# A helical minibinder on a Phytophthora RNase H-like domain

The starting design is a 67-residue minibinder that lays its first and third helices against a reverse transcriptase RNase H-like domain-containing protein from Phytophthora fragariae.

Target sequence: MLPDTSRPFHVVSDASDFAIGCALMQFDAEGRERVVSYQSRQMKPAEKNYPVHDKELLAMRYALIKFRVYLLGEQTFAVYTDHASLRTAMKSPHLSQRMARWLSFFAEYNCVVHYKPGKN

Starting design: QSEREERKELRELILELIEILQNGDNEESMEEVMERVKEFLKKYPHDGSDTKVIILEMLFEAVEKRQ

Folding the sequences together gives this model.
């Protein structure tokens, strides 16, 4: 599907123990959700040892990097993820340099995070 | 325009809190930034799903816990 820059995008991201993935999405004229682009890669060895919530943020970061040309700007877009990972990742009072870099990166984008429930 | 200024201030506050957590700061400067964050959150209604607001609130809590 070719992207329609006149319509808003949204992002779905997810992480497993072995891979991160993301999809850039739009709703078509009939209101159907369509995939514009899909990207994934295997976890690097060091990344496999990250806490679960850090893995989800890694996937979100990956999506923003890969889809930057569609997402960077003043227009707000939605990101759907399986966990409330942003709220959970900062349990420690000491901010790691990795997390500081990720938060600074996220602050450049105008997005809202919707928790996509993994179980009901 | 007002929304644009809100977003600019939000980003600036995030970066200032990150700097405090990374590099430390004197108590007077830290208190000034923390007061600005409190005033920002009162002044602008916000959705609990906004990524930058989530980041700001979490950084604020992290700075508070350091004292």
């Amino acid at each position: 599907m070719l992207p329609d820059t006149s319509r808003p995008f949204h992002v779905v991201s997810d992480a497993s123990d072995f891979a991160i993935g993301c999809a850039l999405m739009q709703f078509d004229a009939e209101g159907r959700e369509r995939v514009v682009s899909y990207q994934s890669r295997q976890m690097k060895p060091a990344e496999k040892n990250y806490p679960v919530h850090d893995k989800e943020l890694l996937a979100m970061r990956y999506a923003l990097i890969k889809f930057r040309v569609y997402l960077l700007g003043e227009q707000t877009f939605a990101v759907y993820t399986d966990h409330a990972s942003l709220r959970t990742a900062m349990k420690s009072p000491h901010l790691s340099q990795r997390m500081a870099r990720w938060l600074s990166f996220f602050a450049e984008y105008n997005c809202v995070v919707h928790y996509k429930p993994g179980k009901n | 325009q007002s929304e644009r200024e809100e977003r600019k201030e939000l980003r600036e506050l995030i970066l200032e809190l990150i700097e405090i957590l990374q590099n430390g700061d004197n108590e007077e400067s830290m208190e000034e930034v923390m007061e600005r964050v409190k005033e920002f959150l009162k002044k602008y209604p916000h959705d609990g799903s906004d990524t930058k607001v989530i980041i700001l609130e979490m950084l604020f809590e992290a700075v508070e816990k350091r004292q």

Helix 1 runs along a target helix bearing Ala100, Leu103 and Ala107, and its arginines reach the target's Glu74, Thr76 and Glu108. Helix 3 covers the target's Leu86, Arg87 and Met90, while its start and the preceding loop form hydrogen bonds to the target strand at Cys111 and Val113.

All structures and effects here are computational: a prediction, not an assay, decides each outcome. Each round mutates the parent sequence, meaning the best design so far.

## The target strand and the start of helix 3

Round 1 applies p.Thr51Ile, which is predicted to favor binding strongly. At the start of helix 3, threonine packs against the target's Cys111 and hydrogen-bonds to it through both backbone and side chain. Isoleucine gives up the side-chain bond, keeps the other contacts and reaches the target's Phe106 and Val113, although binder Ile55 loses touch with target Leu86. Covering this nonpolar patch appears to be worth more than the hydroxyl's bond. Ile51 joins the parent sequence.

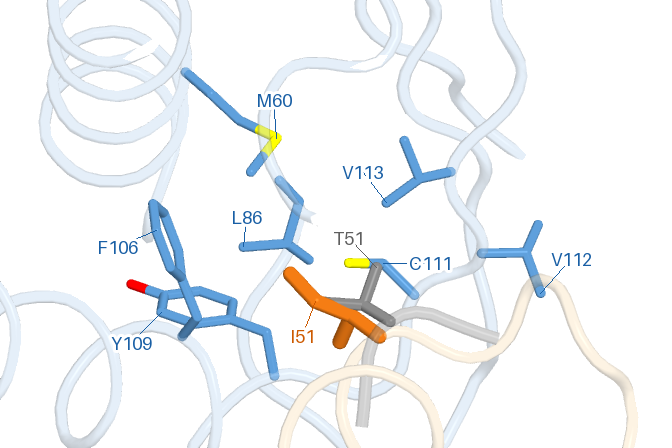
The site of p.Thr51Ile near the target's Phe106, Cys111 and Val113, with the old side chain gray, the new one orange and target residues blue. These views use one predicted model apiece and draw its polar contacts as dashes; the discussion ignores those that don't recur across predictions.

In round 2, adding p.Lys52Gln should make binding weaker. Lys52, next along helix 3, rests on the target's Ala107 and hydrogen-bonds to Asn110 and the backbone of Tyr109. Glutamine stays on Ala107 and trades both bonds for one to that residue's backbone, probably a poorer anchor. Lysine is retained.

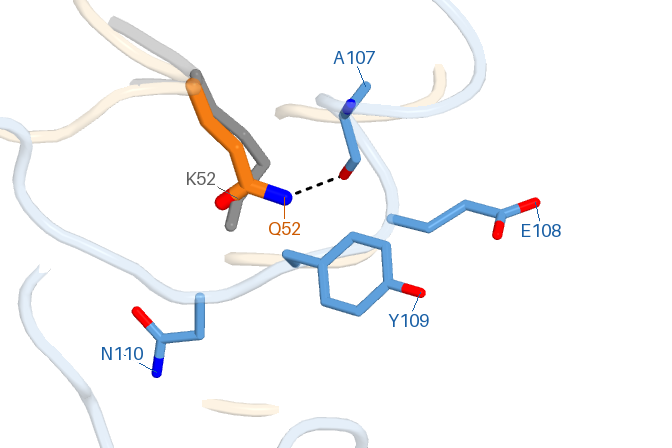
The p.Lys52Gln mutation beside the target's Ala107, Tyr109 and Asn110.

Round 3 pairs p.Arg7Asn with p.Lys52Asn, leaving the predicted hold on the target much looser. Arg7 of helix 1 hydrogen-bonds to the target's Thr76 and Glu74 backbone and lies against Asn110, whereas Asn7 bonds only to Asn110. Binder Asn52 keeps the Tyr109 bond but loses Ala107 and Asn110. Both replacements may be too short, though their effects cannot be separated. Neither is kept.

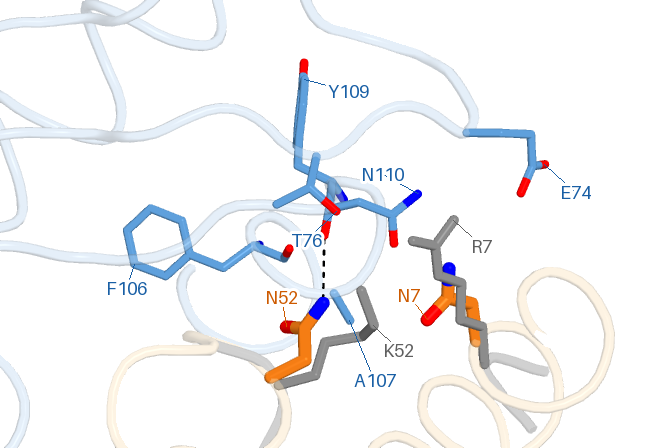
The p.Arg7Asn and p.Lys52Asn mutations with the target's Glu74, Thr76, Ala107, Tyr109 and Asn110.

## Around the target's Ala107 and Val112

Applied to the parent sequence in round 4, p.Arg11Ala strongly disfavors binding in the prediction. Arg11 of helix 1 lies across the target's Ala107 and forms a salt bridge with Glu108; alanine makes no lasting contact. Binder Arg7 and Leu15 also lose contacts, suggesting that the long side chain helps seat the whole helix. Arg11 stays.

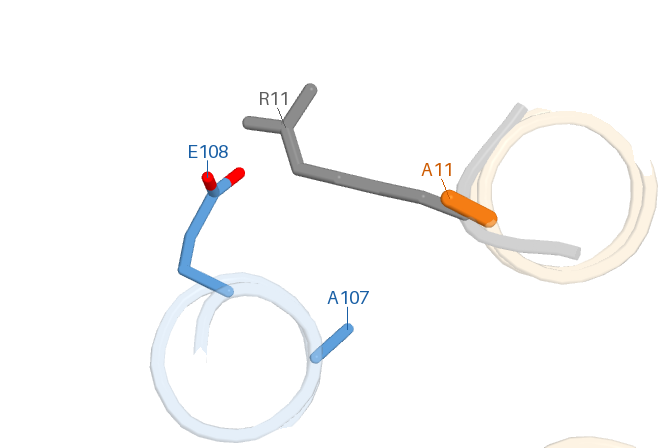
The p.Arg11Ala mutation opposite the target's Ala107 and Glu108.

Adding p.Ser49Leu in round 5 should make binding essentially no different. This loop residue, just before helix 3, pairs its backbone with that of the target's Val113. Leucine preserves the bond and adds packing against Val112 to no evident benefit, so the backbone is probably what matters here. The parent sequence keeps serine.

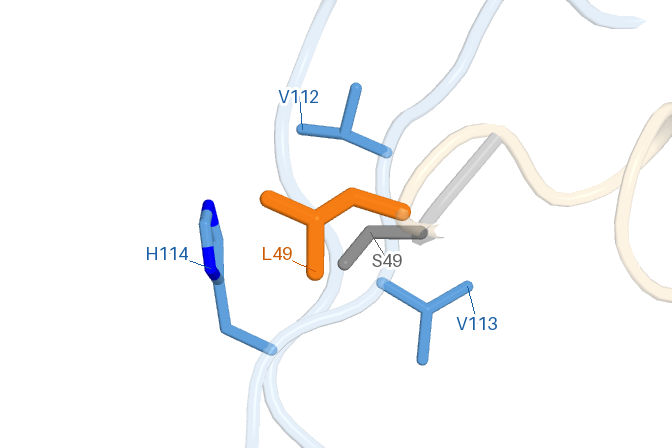
The p.Ser49Leu mutation alongside the target's Val112, Val113 and His114.

In round 6, p.Ile55Pro leaves the modelled hold far looser and is discarded. Ile55 of helix 3 sits against the target's Leu103, but the proline variant cannot be placed reliably on the target. Proline lacks the amide hydrogen that a helix needs, so it may distort helix 3 as well as remove nonpolar packing.

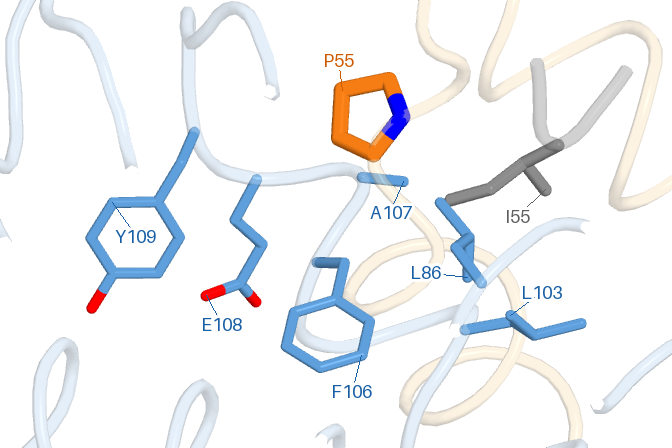
The p.Ile55Pro variant laid onto the parent's pose, near the target's Leu86, Leu103 and Phe106.

Round 7 applies p.Arg11Gln, which is expected to disfavor binding. Glutamine only grazes the target's Ala107 and loses the salt bridge to Glu108, while binder Arg7 and Leu15 shed the same contacts as with alanine. A neutral side chain of medium length seems unable to replace arginine's reach and charge, and the mutation is dropped.

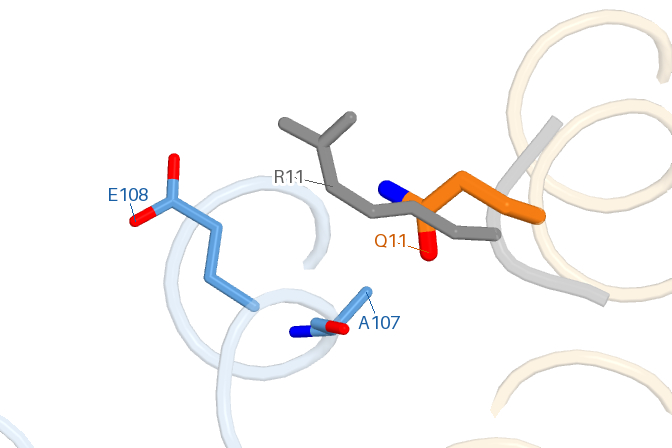
The p.Arg11Gln mutation facing the target's Ala107 and Glu108.

Adding p.Lys52Met in round 8 should make binding weaker. Methionine mimics lysine's hydrocarbon stem and still packs on the target's Ala107, but the bonds to Tyr109 and Asn110 disappear, and binder Arg7 loses contacts too. Lysine's amino tip therefore appears to matter, and Lys52 remains.

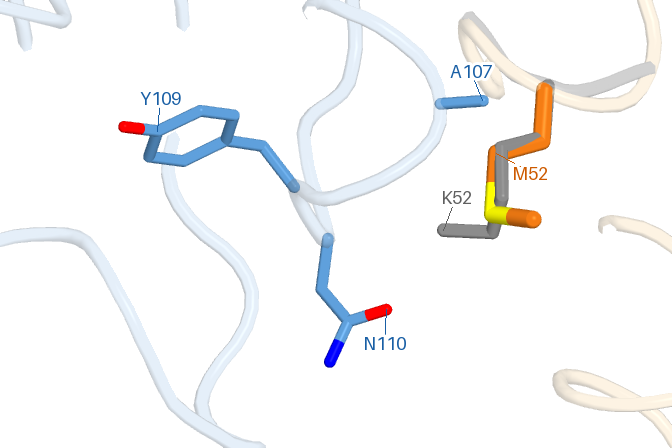
The p.Lys52Met mutation next to the target's Ala107, Tyr109 and Asn110.

## The nonpolar patch and its polar rim

Round 9 combines p.Ile51Tyr and p.Glu57Trp, leaving the predicted hold much looser. In the parent sequence, Ile51 nestles among the target's Phe106, Cys111 and Val113, while Glu57, further along helix 3, only brushes target Arg87. The variant has no dependable pose, so its contacts cannot be read. Tyrosine may overfill the patch, but tryptophan could also be responsible. Both are rejected.

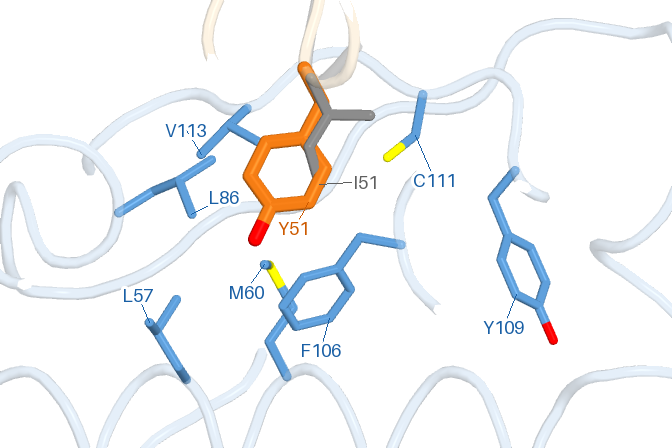
The p.Ile51Tyr site with the variant laid onto the parent's pose, among the target's Met60, Leu86, Phe106, Cys111 and Val113.

Applied in round 10, p.Arg7Tyr is computed to disfavor binding. Arginine's contacts with the target's Glu74, Thr76 and Asn110 all vanish, and tyrosine forms no stable substitute. Binder Leu15 also leaves target Ser104. This polar rim seems to suit a long, flexible hydrogen-bond donor better than a rigid ring, and Arg7 is retained.

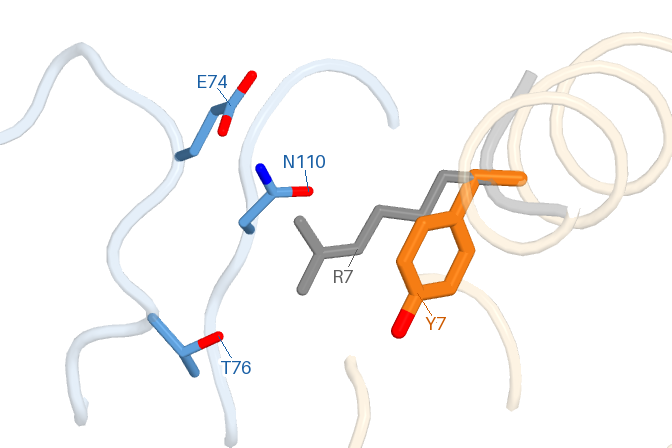
The p.Arg7Tyr mutation near the target's Glu74, Thr76 and Asn110.

## Helix 3 toward the target's Met90 and Pro93

In round 11, adding p.Gln1Ser and p.Ala62Val should make binding tighter. Residue 1, at the binder's N-terminus, has no persistent target contact in either form. Late in helix 3, Ala62 scarcely reaches the target's Pro93, whereas valine's two methyl groups let it pack there. That is the likelier source of the gain, though neither mutation is tested alone. Both enter the parent sequence.

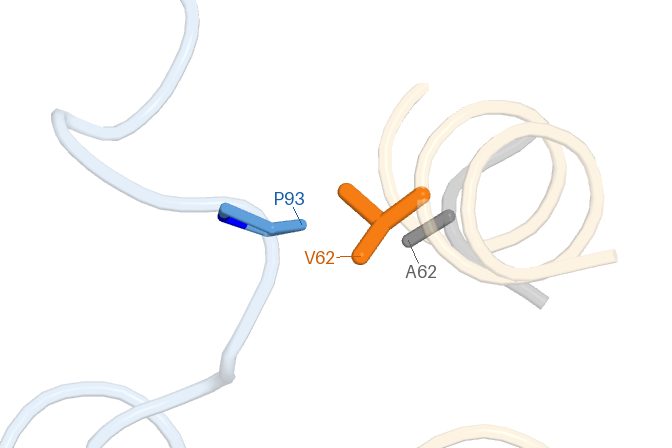
The p.Ala62Val mutation beside the target's Pro93.

Round 12 brings p.Lys52Gln and p.Met58Ile together, leaving the expected hold looser. Gln52 again exchanges bonds to the target's Tyr109 and Asn110 for one to Ala107, and binder Arg7 lets go of Glu74 and Thr76. In helix 3, Ile58 keeps methionine's contact with target Met90 and adds Arg87. Glutamine alone was unfavorable earlier and could explain the result, so isoleucine's own effect is unresolved. Neither is carried forward.

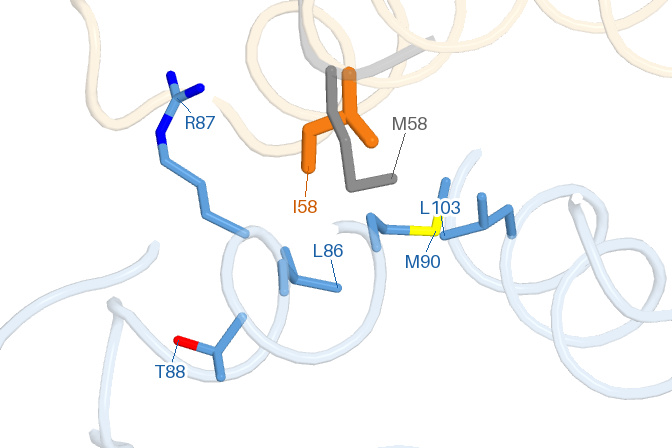
The p.Met58Ile mutation near the target's Leu86, Arg87 and Met90.

Applied in round 13, p.Lys65Ala is predicted to be binding-neutral. Near the end of helix 3, neither lysine nor alanine engages the target consistently, which fits a position outside the interface. The parent sequence is unchanged.

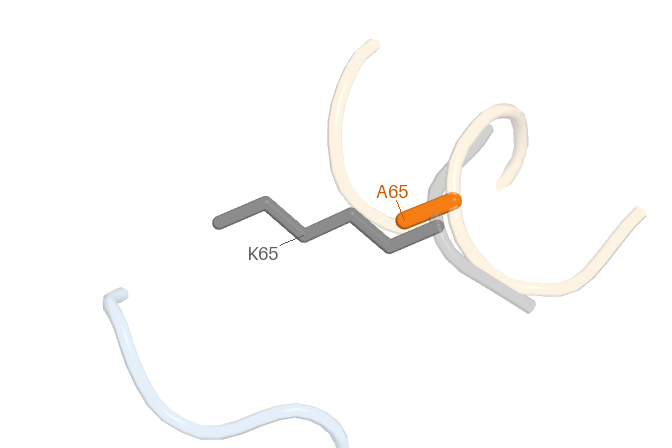
The p.Lys65Ala mutation, with no target residue close enough to be drawn.

## The target's Leu86 and Leu103 surfaces

Adding p.Arg11His and p.Ile54Met in round 14 should make binding weaker. Histidine still packs on the target's Ala107, Arg11's only contact in the current parent sequence. Met54 of helix 3 keeps isoleucine's contact with target Leu86 but swaps Arg87 for Val113. Binder Arg7 loses Glu74, Thr76 and Asn110, echoing its losses with other replacements of Arg11, although neither mutation can be singled out. Both are set aside.

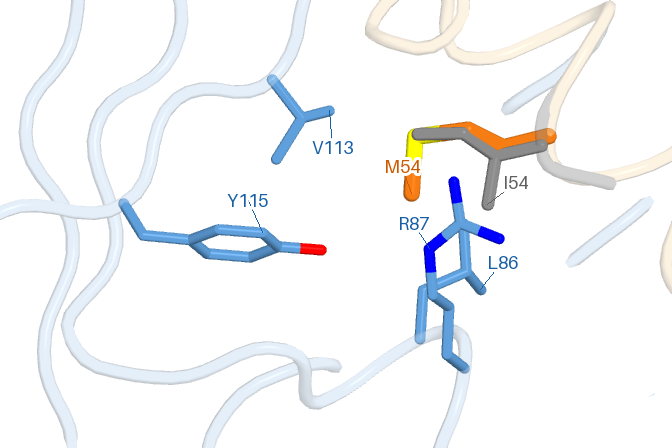
The p.Ile54Met mutation among the target's Leu86, Arg87 and Val113.

In round 15, p.Ile18Lys leaves the modelled hold far looser. Ile18 of helix 1 fits against the target's Leu95, Ala100 and Leu103, and with lysine no trustworthy arrangement of the complex emerges. Burying a charge on this nonpolar surface would cost its hydration with little in return, a plausible cause. Ile18 stays.

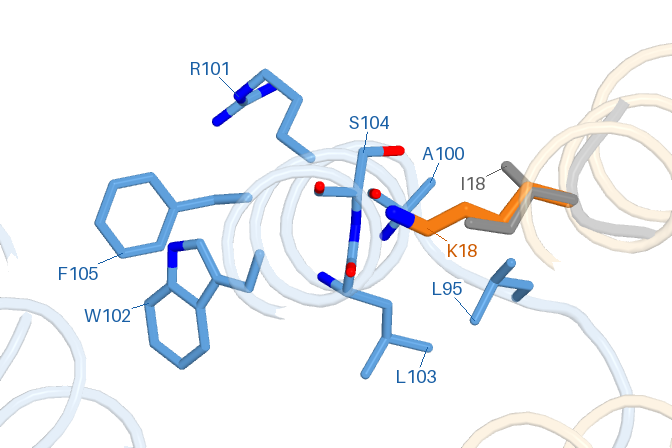
The p.Ile18Lys variant laid onto the parent's pose, near the target's Leu95, Ala100 and Leu103.

Round 16 applies p.Arg11His with p.Ile54Asp, a pair predicted to disfavor binding strongly. The parent's Arg11 lies on the target's Ala107 and its Ile54 on Leu86 and Arg87, but the variant's placement is too uncertain to assign contacts. Since His11 with Met54 fared less badly, a carboxylate against Leu86 is the likely added burden, despite the nearby positive charge of Arg87. Neither mutation is kept.

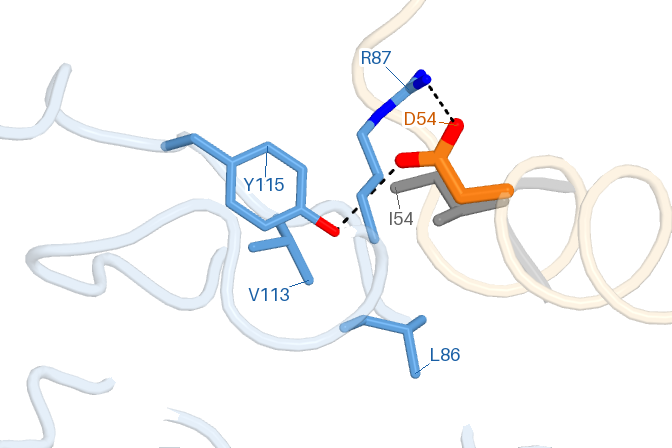
The p.Ile54Asp mutation by the target's Leu86, Arg87 and Val113.

## The whole interface

The best design comes from round 11 and carries p.Gln1Ser, p.Thr51Ile and p.Ala62Val. Its interface is modelled with confidence, and it is predicted to bind much better than the starting design.

Final design: SSEREERKELRELILELIEILQNGDNEESMEEVMERVKEFLKKYPHDGSDIKVIILEMLFEVVEKRQ

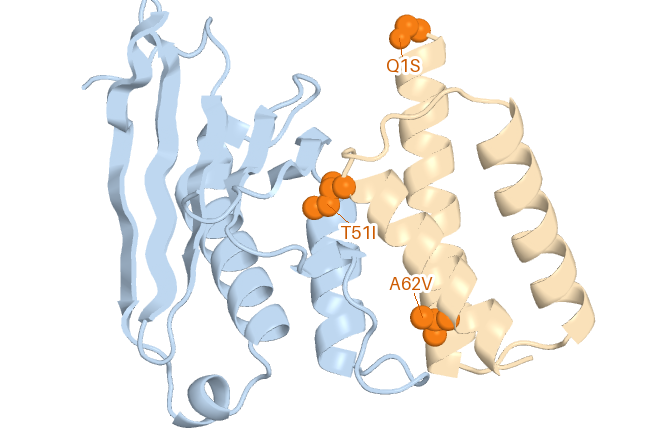
The whole final complex, with the target pale blue, the binder pale orange and side chains that differ from the start as orange spheres.

The predictions favor a core of aliphatic binder side chains: Ile51 against the target's Phe106, Cys111 and Val113, Ile18 and Ile55 on Leu103, and Ile54 on Leu86. Val62 probably extends that surface to the target's Pro93.

Around this core, they favor long, positively charged residues: binder Arg7 toward the target's Glu74 and Thr76, Arg11 across Ala107, and Lys52 bonding to Tyr109 and Asn110. Arg11's salt bridge to Glu108 is absent from the final model, so its value may lie partly in seating helix 1. Binder positions 49 and 51 pair with the target strand through their backbones, and positions 49 and 65 tolerate the side-chain changes tried.

The predictions argue against shorter or neutral replacements at binder positions 7, 11 and 52, proline at 55 and a charge at 18. On the weaker evidence of paired mutations, they also discourage a charge at 54 and bulky aromatics introduced together at 51 and 57.